The target is a helix-turn-helix transcriptional regulator from Coriobacteriia, possibly a single domain of it.

Target sequence: MDRLMTLNETCKQIGISYSKGRKLAKAGTLPFKKLGATWVIPRSVLYRELGLELPHDDEEKKYA

Starting nanobody, numbered sequentially rather than by an antibody scheme: QVQLQESGGGLVQAGGSLRLSCAASGTISDDAFRGWYRQAPGKEREFVATIFPNGNLYYADSVKGRFTISRDNAKNTVYLQMNSLKPEDTAVYYCAVKDIFSLRYHYWGQGTQVTVSS

Predicted structure:
């Protein structure tokens, strides 16, 4: 299932600092969009840009 | 400028194991991903495993539980331990480095052949 990830979630996922993440979002290096006051990116888009396989729903439920 | 060299490929029977190595020359950013991809004949290159900059590991579903990615920073080397190999794992395996700040820099090794016989 595709969902929007915030910039903070993205930084935690890939292990970079929030300040570095803001630089990526502002430069357009990763295609974040503003939704209100928050930078967001669809999870499928993030994983495609990083060259990674999209996680299964089972992995999401594993932590619910 | 980074150069990558894979080693450790070969012919192995199903159920066997191999360990691939990817030595890097040159400087790799602390924010870089280091990972493995593979390409079977007539197929597109596909993701296998990666180490995120923070050290977290991520695997393709097809290899989870059988493959383990690791690194030795002192040797500037990334490894792929492949256990319980299947004929479907037959491919050329490539190591890769991706600099997340650029996304334009994607360094690839020359590849190492892994052949799994039934």
């Amino acid at each position: 299932m595709d969902r929007l990830m915030t910039l903070n979630e993205t930084c935690k996922q890939i292990g970079i600092s929030y300040s570095k993440g803001r630089k990526l979002a502002k430069a357009g290096t990763l295609p974040f969009k503003k939704l209100g006051a928050t930078w967001v990116i669809p999870r499928s888009v993030l994983y495609r840009e990083l060259g990674l396989e999209l996680p299964h729903d089972d992995e999401e439920k594993k932590y619910a | 400028q980074v150069q990558l060299q894979e080693s450790g490929g070969g012919l192995v029977q199903a159920g066997g194991s191999l360990r691939l190595s990817c030595a890097a020359s040159g400087t790799i950013s602390d924010d870089a991903f280091r990972g493995w991809y593979r390409q079977a004949p007539g197929k597109e290159r596909e993701f296998v495993a990666t180490i995120f900059p923070n050290g977290n590991l991520y695997y393709a579903d097809s290899v989870k539980g059988r493959f383990t990615i690791s690194r030795d920073n002192a040797k500037n080397t990334v490894y792929l331990q492949m256990n319980s190999l299947k004929p479907e794992d037959t491919a050329v395996y490539y190591c890769a480095v991706k600099d997340i700040f650029s996304l334009r820099y994607h360094y690839w090794g020359q590849g190492t052949q892994v052949t799994v016989s039934s």

None of these binders has been made or tested, and every structure and binding effect described is a prediction.

The first mutant, F101S in CDR3, scores level with the starting design. The binder's Phe101 lies against the target's Lys20 and Leu24, whereas serine only grazes Leu24 and Thr29. Elsewhere, binder Ile100 leaves Leu24 and binder Asn56 gains a hydrogen bond to the target's Gln13 backbone. The ring appears dispensable, and the starting sequence remains the working design.

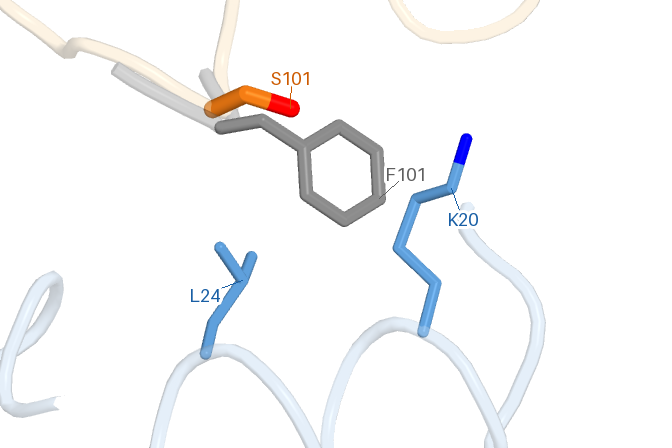
F101S beside target Lys20 and Leu24, with the old side chain in gray, the new one in orange and target residues in blue. In every panel, a dashed line is a polar contact in that particular model; the text goes by what most predictions agree on, which may be fewer bonds.

Combining D31G in CDR1 with F101W brings no predicted change. Tryptophan covers the target's Lys20 and Leu24 as phenylalanine does. Glycine gives up the salt bridge from binder Asp31 to Lys20, but the binder's neighboring Asp30 takes it over, which may cushion the loss. Neither substitution is kept.

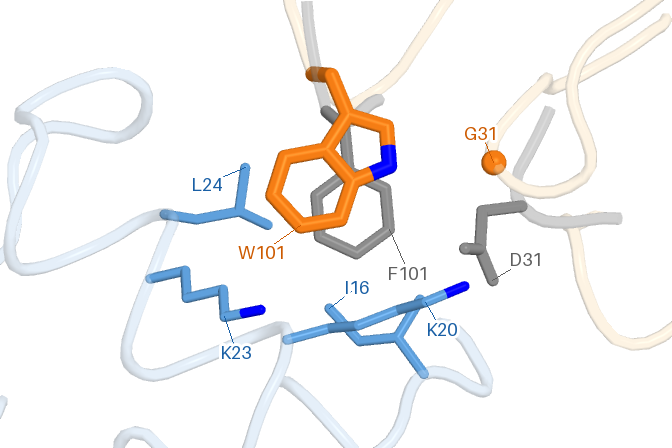
F101W and D31G with target Ile16, Lys20, Lys23 and Leu24.

N54G, in CDR2, is predicted to stabilize the complex. The binder's Asn54 rests against the target's Gly15. Glycine instead forms a backbone-to-backbone hydrogen bond with target Ile14, and binder Asn56 gains one to the backbone of target Gln13. With no side chain and more backbone freedom, glycine probably lets the loop settle more comfortably against the end of this helix. This mutant becomes the working design.

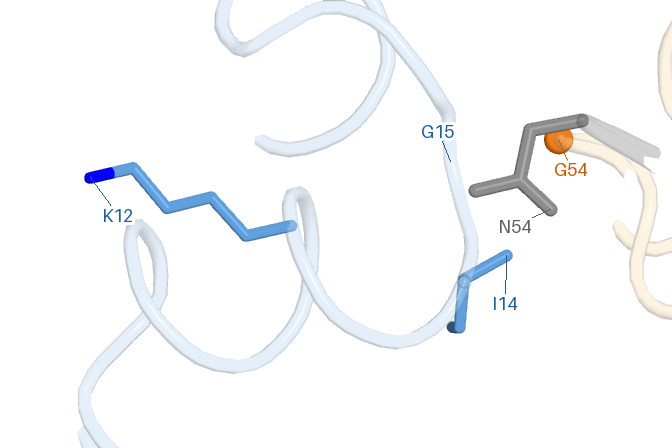
N54G near target Lys12, Ile14 and Gly15.

The CDR2 double mutant P53W with Y58K ranks far worse than the working design. Before the change, binder Pro53 sits on the target's Ile14 and Ile16, while binder Tyr58 spans target Tyr47, Leu52, Glu53 and Pro55 and hydrogen-bonds to the Glu53 backbone. The mutant cannot be placed reliably on the target, so its contacts are unknown. Either the added bulk or the lost tyrosine could be responsible.

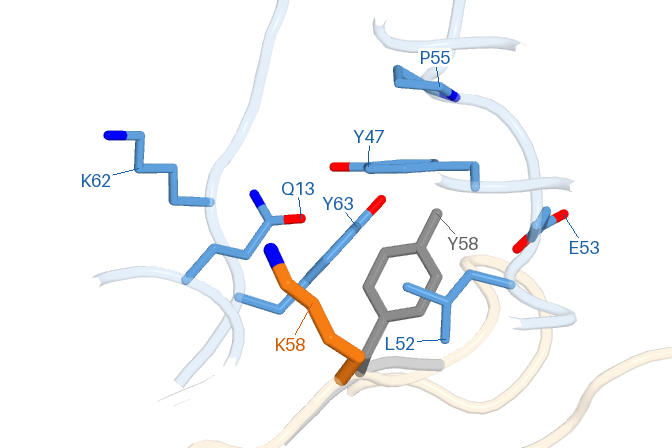
Y58K with target Tyr47, Leu52, Glu53 and Pro55.

F101D leaves the ranking essentially unchanged. Aspartate trades the ring's contacts with target Lys20 and Leu24 for a salt bridge to Lys20, and binder Asp31 now also touches target Ile16. Charge pairing and nonpolar contact seem about equally acceptable here, and the working design keeps Phe101.

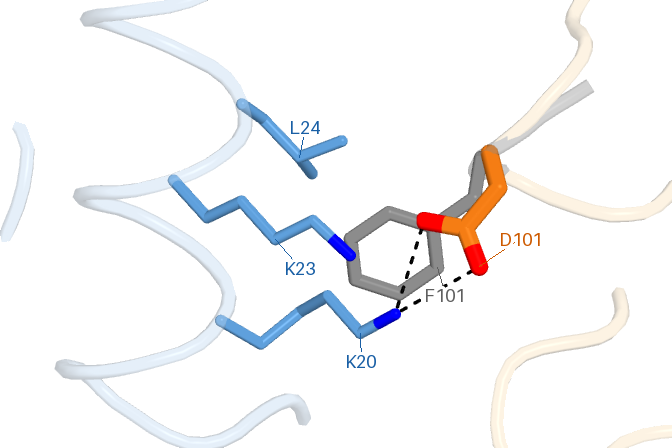
F101D facing target Lys20, Lys23 and Leu24.

For F52M in CDR2 together with I100M in CDR3, the prediction is a large loss. Binder Met52 still meets the target's Ile14 and Leu52 but not Gln13, and Met100 holds target Ile14 and Leu24 but not Leu50. The binder's Tyr58 and Lys98 also lose their hydrogen bonds to the backbones of target Glu53 and Leu50. Flexible methionines may support the interface less well than a ring and a branched chain, though the two effects cannot be separated.

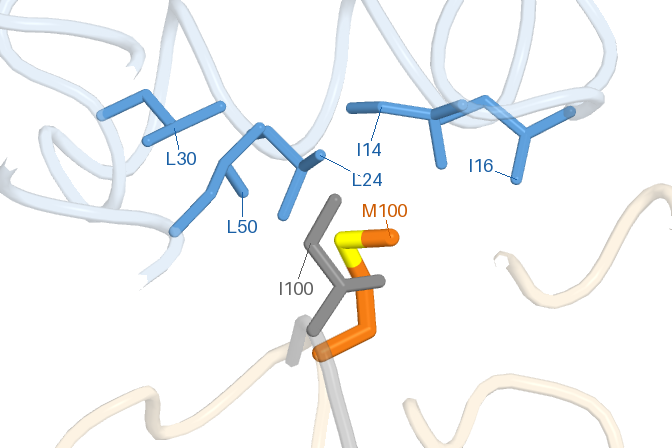
I100M among target Ile14, Ile16, Leu24, Leu30 and Leu50.

P53G paired with the CDR3 substitution L103I scores below the working design. Binder Ile103 preserves leucine's contacts with target Thr29 and Leu30 and adds Glu49. Gly53, however, only brushes target Ile14, where proline covers both Ile14 and Ile16, and binder Gly54 loses its backbone hydrogen bond. A loosened CDR2 loop is a plausible cause, but neither substitution is tried alone.

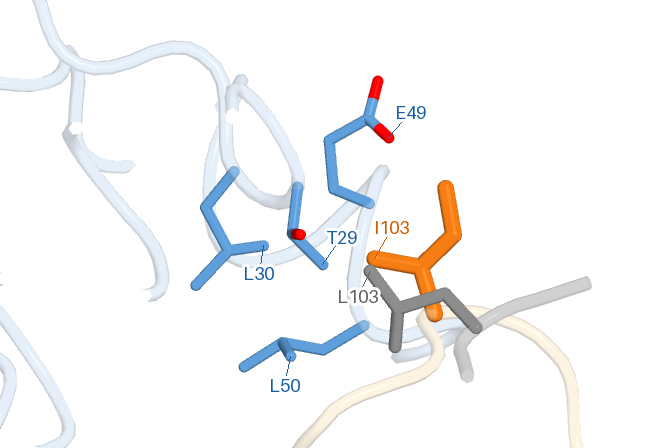
L103I beside target Thr29, Leu30, Glu49 and Leu50.

D31E with K98V is predicted to destabilize the complex. Binder Glu31 keeps aspartate's salt bridge to target Lys20. In CDR3, the binder's Lys98 lies along target Leu50 and hydrogen-bonds to the backbones of Glu49 and Leu50, while valine makes no lasting contact. The contacts point toward position 98, although the pair does not prove it.

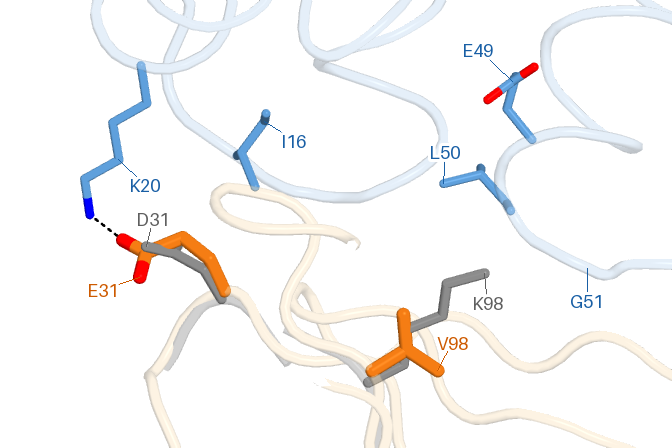
D31E and K98V with target Lys20, Glu49, Leu50 and Gly51.

On its own, Y58R gives a predicted loss. Arginine hydrogen-bonds to the target's Tyr47 and still touches Pro55, but it abandons Leu52 and Glu53, including the hydrogen bond to the Glu53 backbone. A new polar contact apparently cannot replace a ring that covers this stretch while its hydroxyl is available for hydrogen bonding.

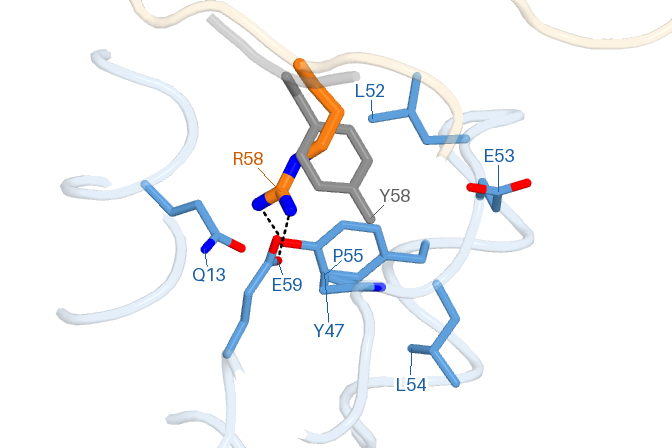
Y58R with target Tyr47, Leu52, Glu53 and Pro55.

G54A ranks worse than the working design. Alanine retains the backbone hydrogen bond to target Ile14 and even adds contact with Gly15, so no lost interaction explains the result. The benefit of glycine probably goes beyond that bond: the loop may need a backbone shape, or a close approach, that even a methyl group hinders.

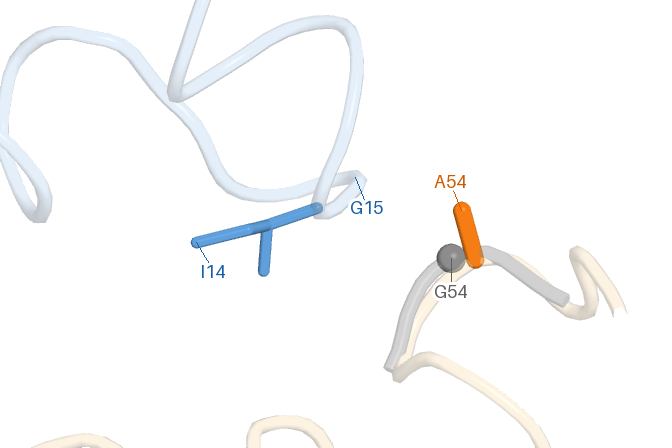
G54A next to target Ile14 and Gly15.

With Y58V, the complex is predicted to be less stable. Of tyrosine's partners on the target, valine reaches only Tyr47, and it has no side-chain group for a hydrogen bond. Binder Phe52 picks up target Tyr47 and Leu50 without making good the loss. Being hydrophobic seems insufficient here without tyrosine's reach.

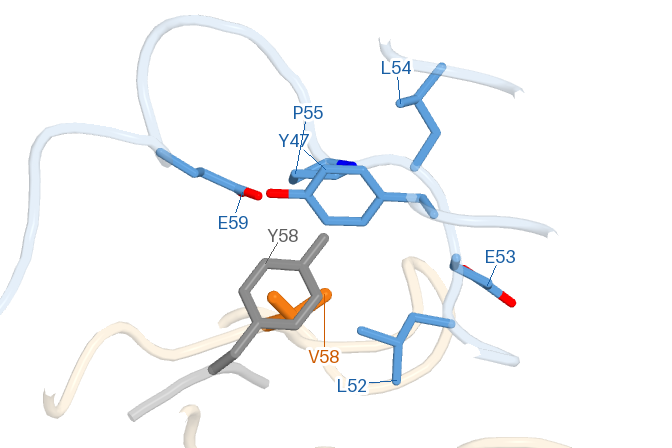
Y58V with target Tyr47, Leu52, Glu53 and Pro55.

F33W, in CDR1, scores far below the working design. Tryptophan touches the target's Leu50 just as phenylalanine does, but its surroundings shift. Binder Tyr58 loses both target Tyr47 and its hydrogen bond to the Glu53 backbone, and binder Asn56 gains a bond to the backbone of target Lys12. The larger ring probably crowds this spot and pushes CDR2 out of position.

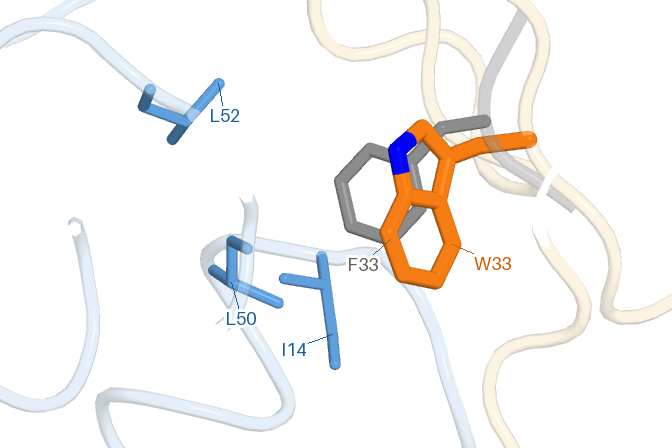
F33W against target Ile14, Leu50 and Leu52.

A predicted loss follows from K98I. Isoleucine makes only glancing contact with target Leu50 and cannot replace lysine's hydrogen bonds to the Glu49 and Leu50 backbones. These residues end a helix, where exposed carbonyl oxygens generally welcome a positively charged donor, which may be why lysine suits the site.

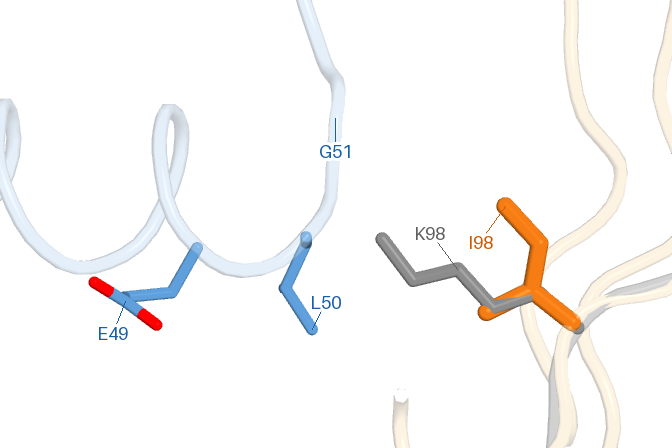
K98I near target Glu49, Leu50 and Gly51.

The mutant carrying P53F and G54S ranks worse. Both new residues form backbone hydrogen bonds with target Ile14, and the serine also bonds to the Gln13 backbone. Yet phenylalanine does not reproduce proline's nonpolar fit against target Ile14 and Ile16, and binder Leu103 leaves target Leu30. Extra hydrogen bonds do not ensure a better prediction, though the blame cannot be assigned to either substitution.

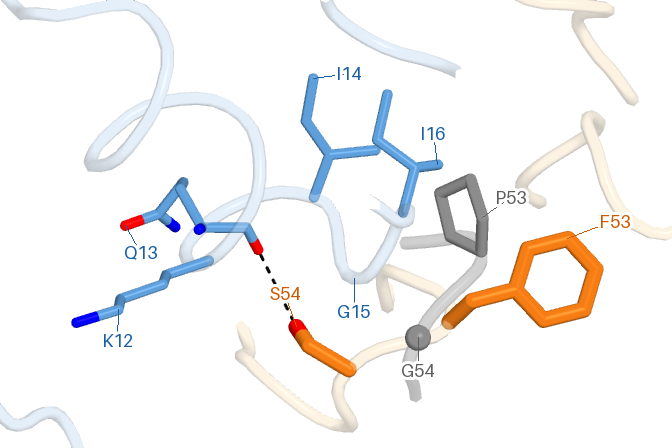
G54S and P53F along target Lys12 to Ile16.

F101L with L103H scores about the same as the working design. Binder Leu101 keeps target Leu24 but releases Lys20. His103 just skims target Thr29, where leucine rests on both Thr29 and Leu30. That thinner contact carries no evident cost, suggesting that this part of CDR3 is forgiving. The pair is not kept.

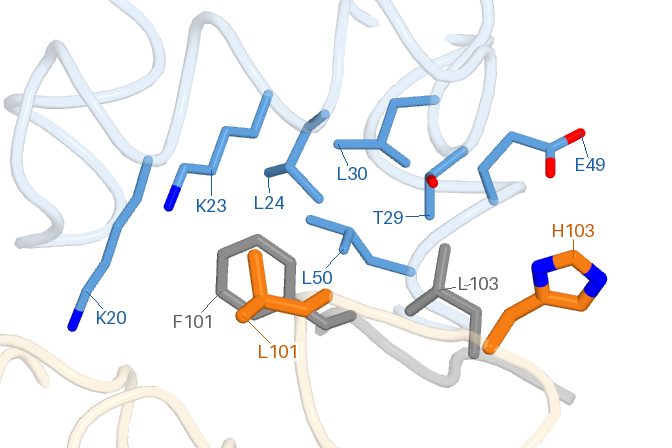
F101L and L103H with target Lys20, Leu24, Thr29 and Leu30.

F101D combined with L103P yields a predicted gain. Binder Asp101 again forms a salt bridge with target Lys20, and Pro103 maintains leucine's contacts with target Thr29 and Leu30. Because F101D alone makes no difference, the proline appears to matter, either by itself or in concert with the aspartate. The contacts offer little explanation, but proline may stiffen CDR3 in a suitable shape. Both substitutions join N54G in the working design.

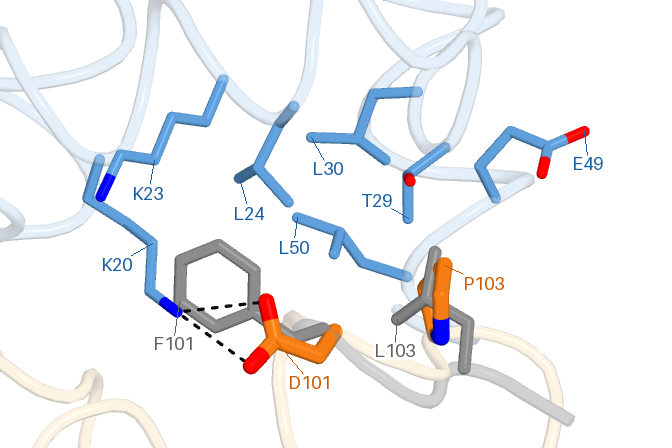
L103P and F101D with target Lys20, Leu24, Thr29 and Leu30.

K98S scores below this new working design. Serine makes no persistent contact with the target, forfeiting lysine's hold on the Leu50 backbone and its contact with that residue, and binder Pro103 slips off target Leu30. Taken with the isoleucine result, this suggests that the position needs length as well as a hydrogen-bond donor.

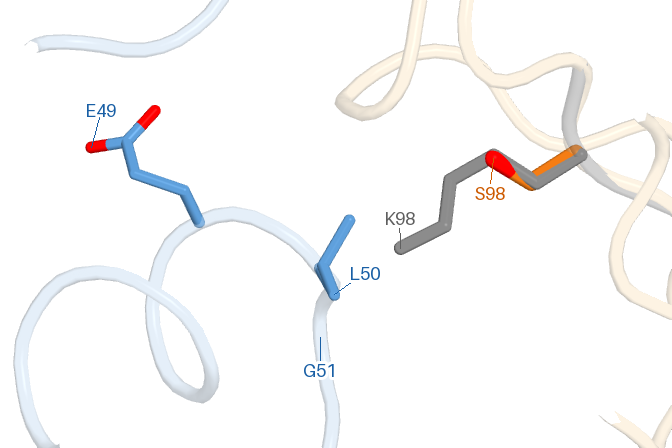
K98S near target Glu49, Leu50 and Gly51.

F33L together with S102R in CDR3 is predicted to be neutral. Binder Leu33 stays on target Leu50 while exchanging Ile14 for Leu52, and binder Ile100 picks up Ile14. Lys98 of the binder loses its backbone hydrogen bond, and neither serine nor arginine at 102 engages the target steadily. Position 33 seems to accept a smaller hydrophobic residue more readily than a larger one, at least in this pairing. Neither substitution is kept.

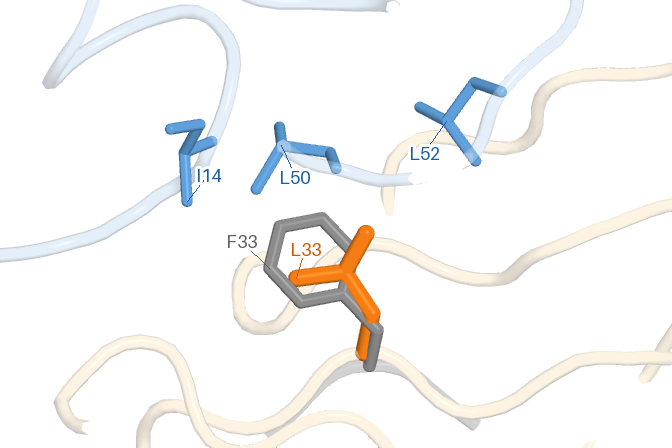
F33L against target Ile14, Leu50 and Leu52.

The best design overall carries N54G, F101D and L103P. It ranks far better than the starting nanobody, although its predicted interface is only moderately confident.

Final sequence: QVQLQESGGGLVQAGGSLRLSCAASGTISDDAFRGWYRQAPGKEREFVATIFPGGNLYYADSVKGRFTISRDNAKNTVYLQMNSLKPEDTAVYYCAVKDIDSPRYHYWGQGTQVTVSS

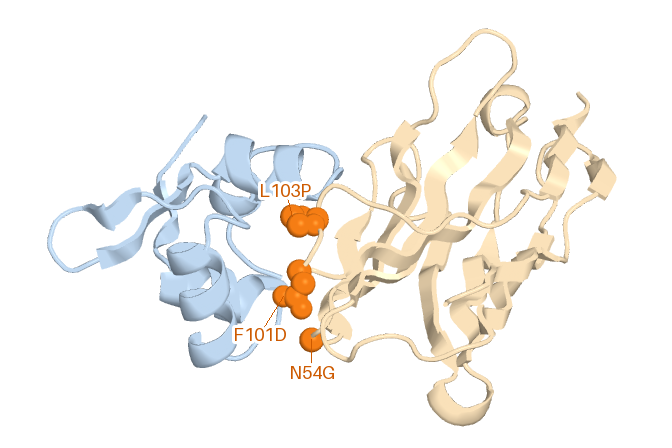
The whole final complex, with the target in pale blue, the binder in pale orange and side chains that differ from the start as orange spheres.

For this target, the predictions favor a closely fitted hydrophobic center on Ile14, Ile16, Leu50 and Leu52, supplied by the binder's Phe33, Phe52 and Pro53. Beside it, they favor glycine at binder position 54, where the backbone meets target Ile14, and tyrosine at 58, covering target Tyr47, Leu52 and Pro55 while bonding to the Glu53 backbone. Position 98 does best with the long, positively charged lysine reaching the target's Leu50 backbone. The framework residues Tyr37, Phe47 and Asp61 also contact the target between Gly51 and His56, but their importance is untested.

The edge is more permissive. Binder position 101 accepts varied side chains, and the favored arrangement places Asp31 and Asp101 against target Lys20, with Ile100 on Leu24 and Pro103 on Thr29 and Leu30. The predictions argue against tryptophan at binder position 33, even a small side chain at 54, arginine or valine at 58, and short or nonpolar residues at 98. Replacing the binder's Phe52, Pro53 or Ile100 also looks risky, though that evidence comes only from double mutants.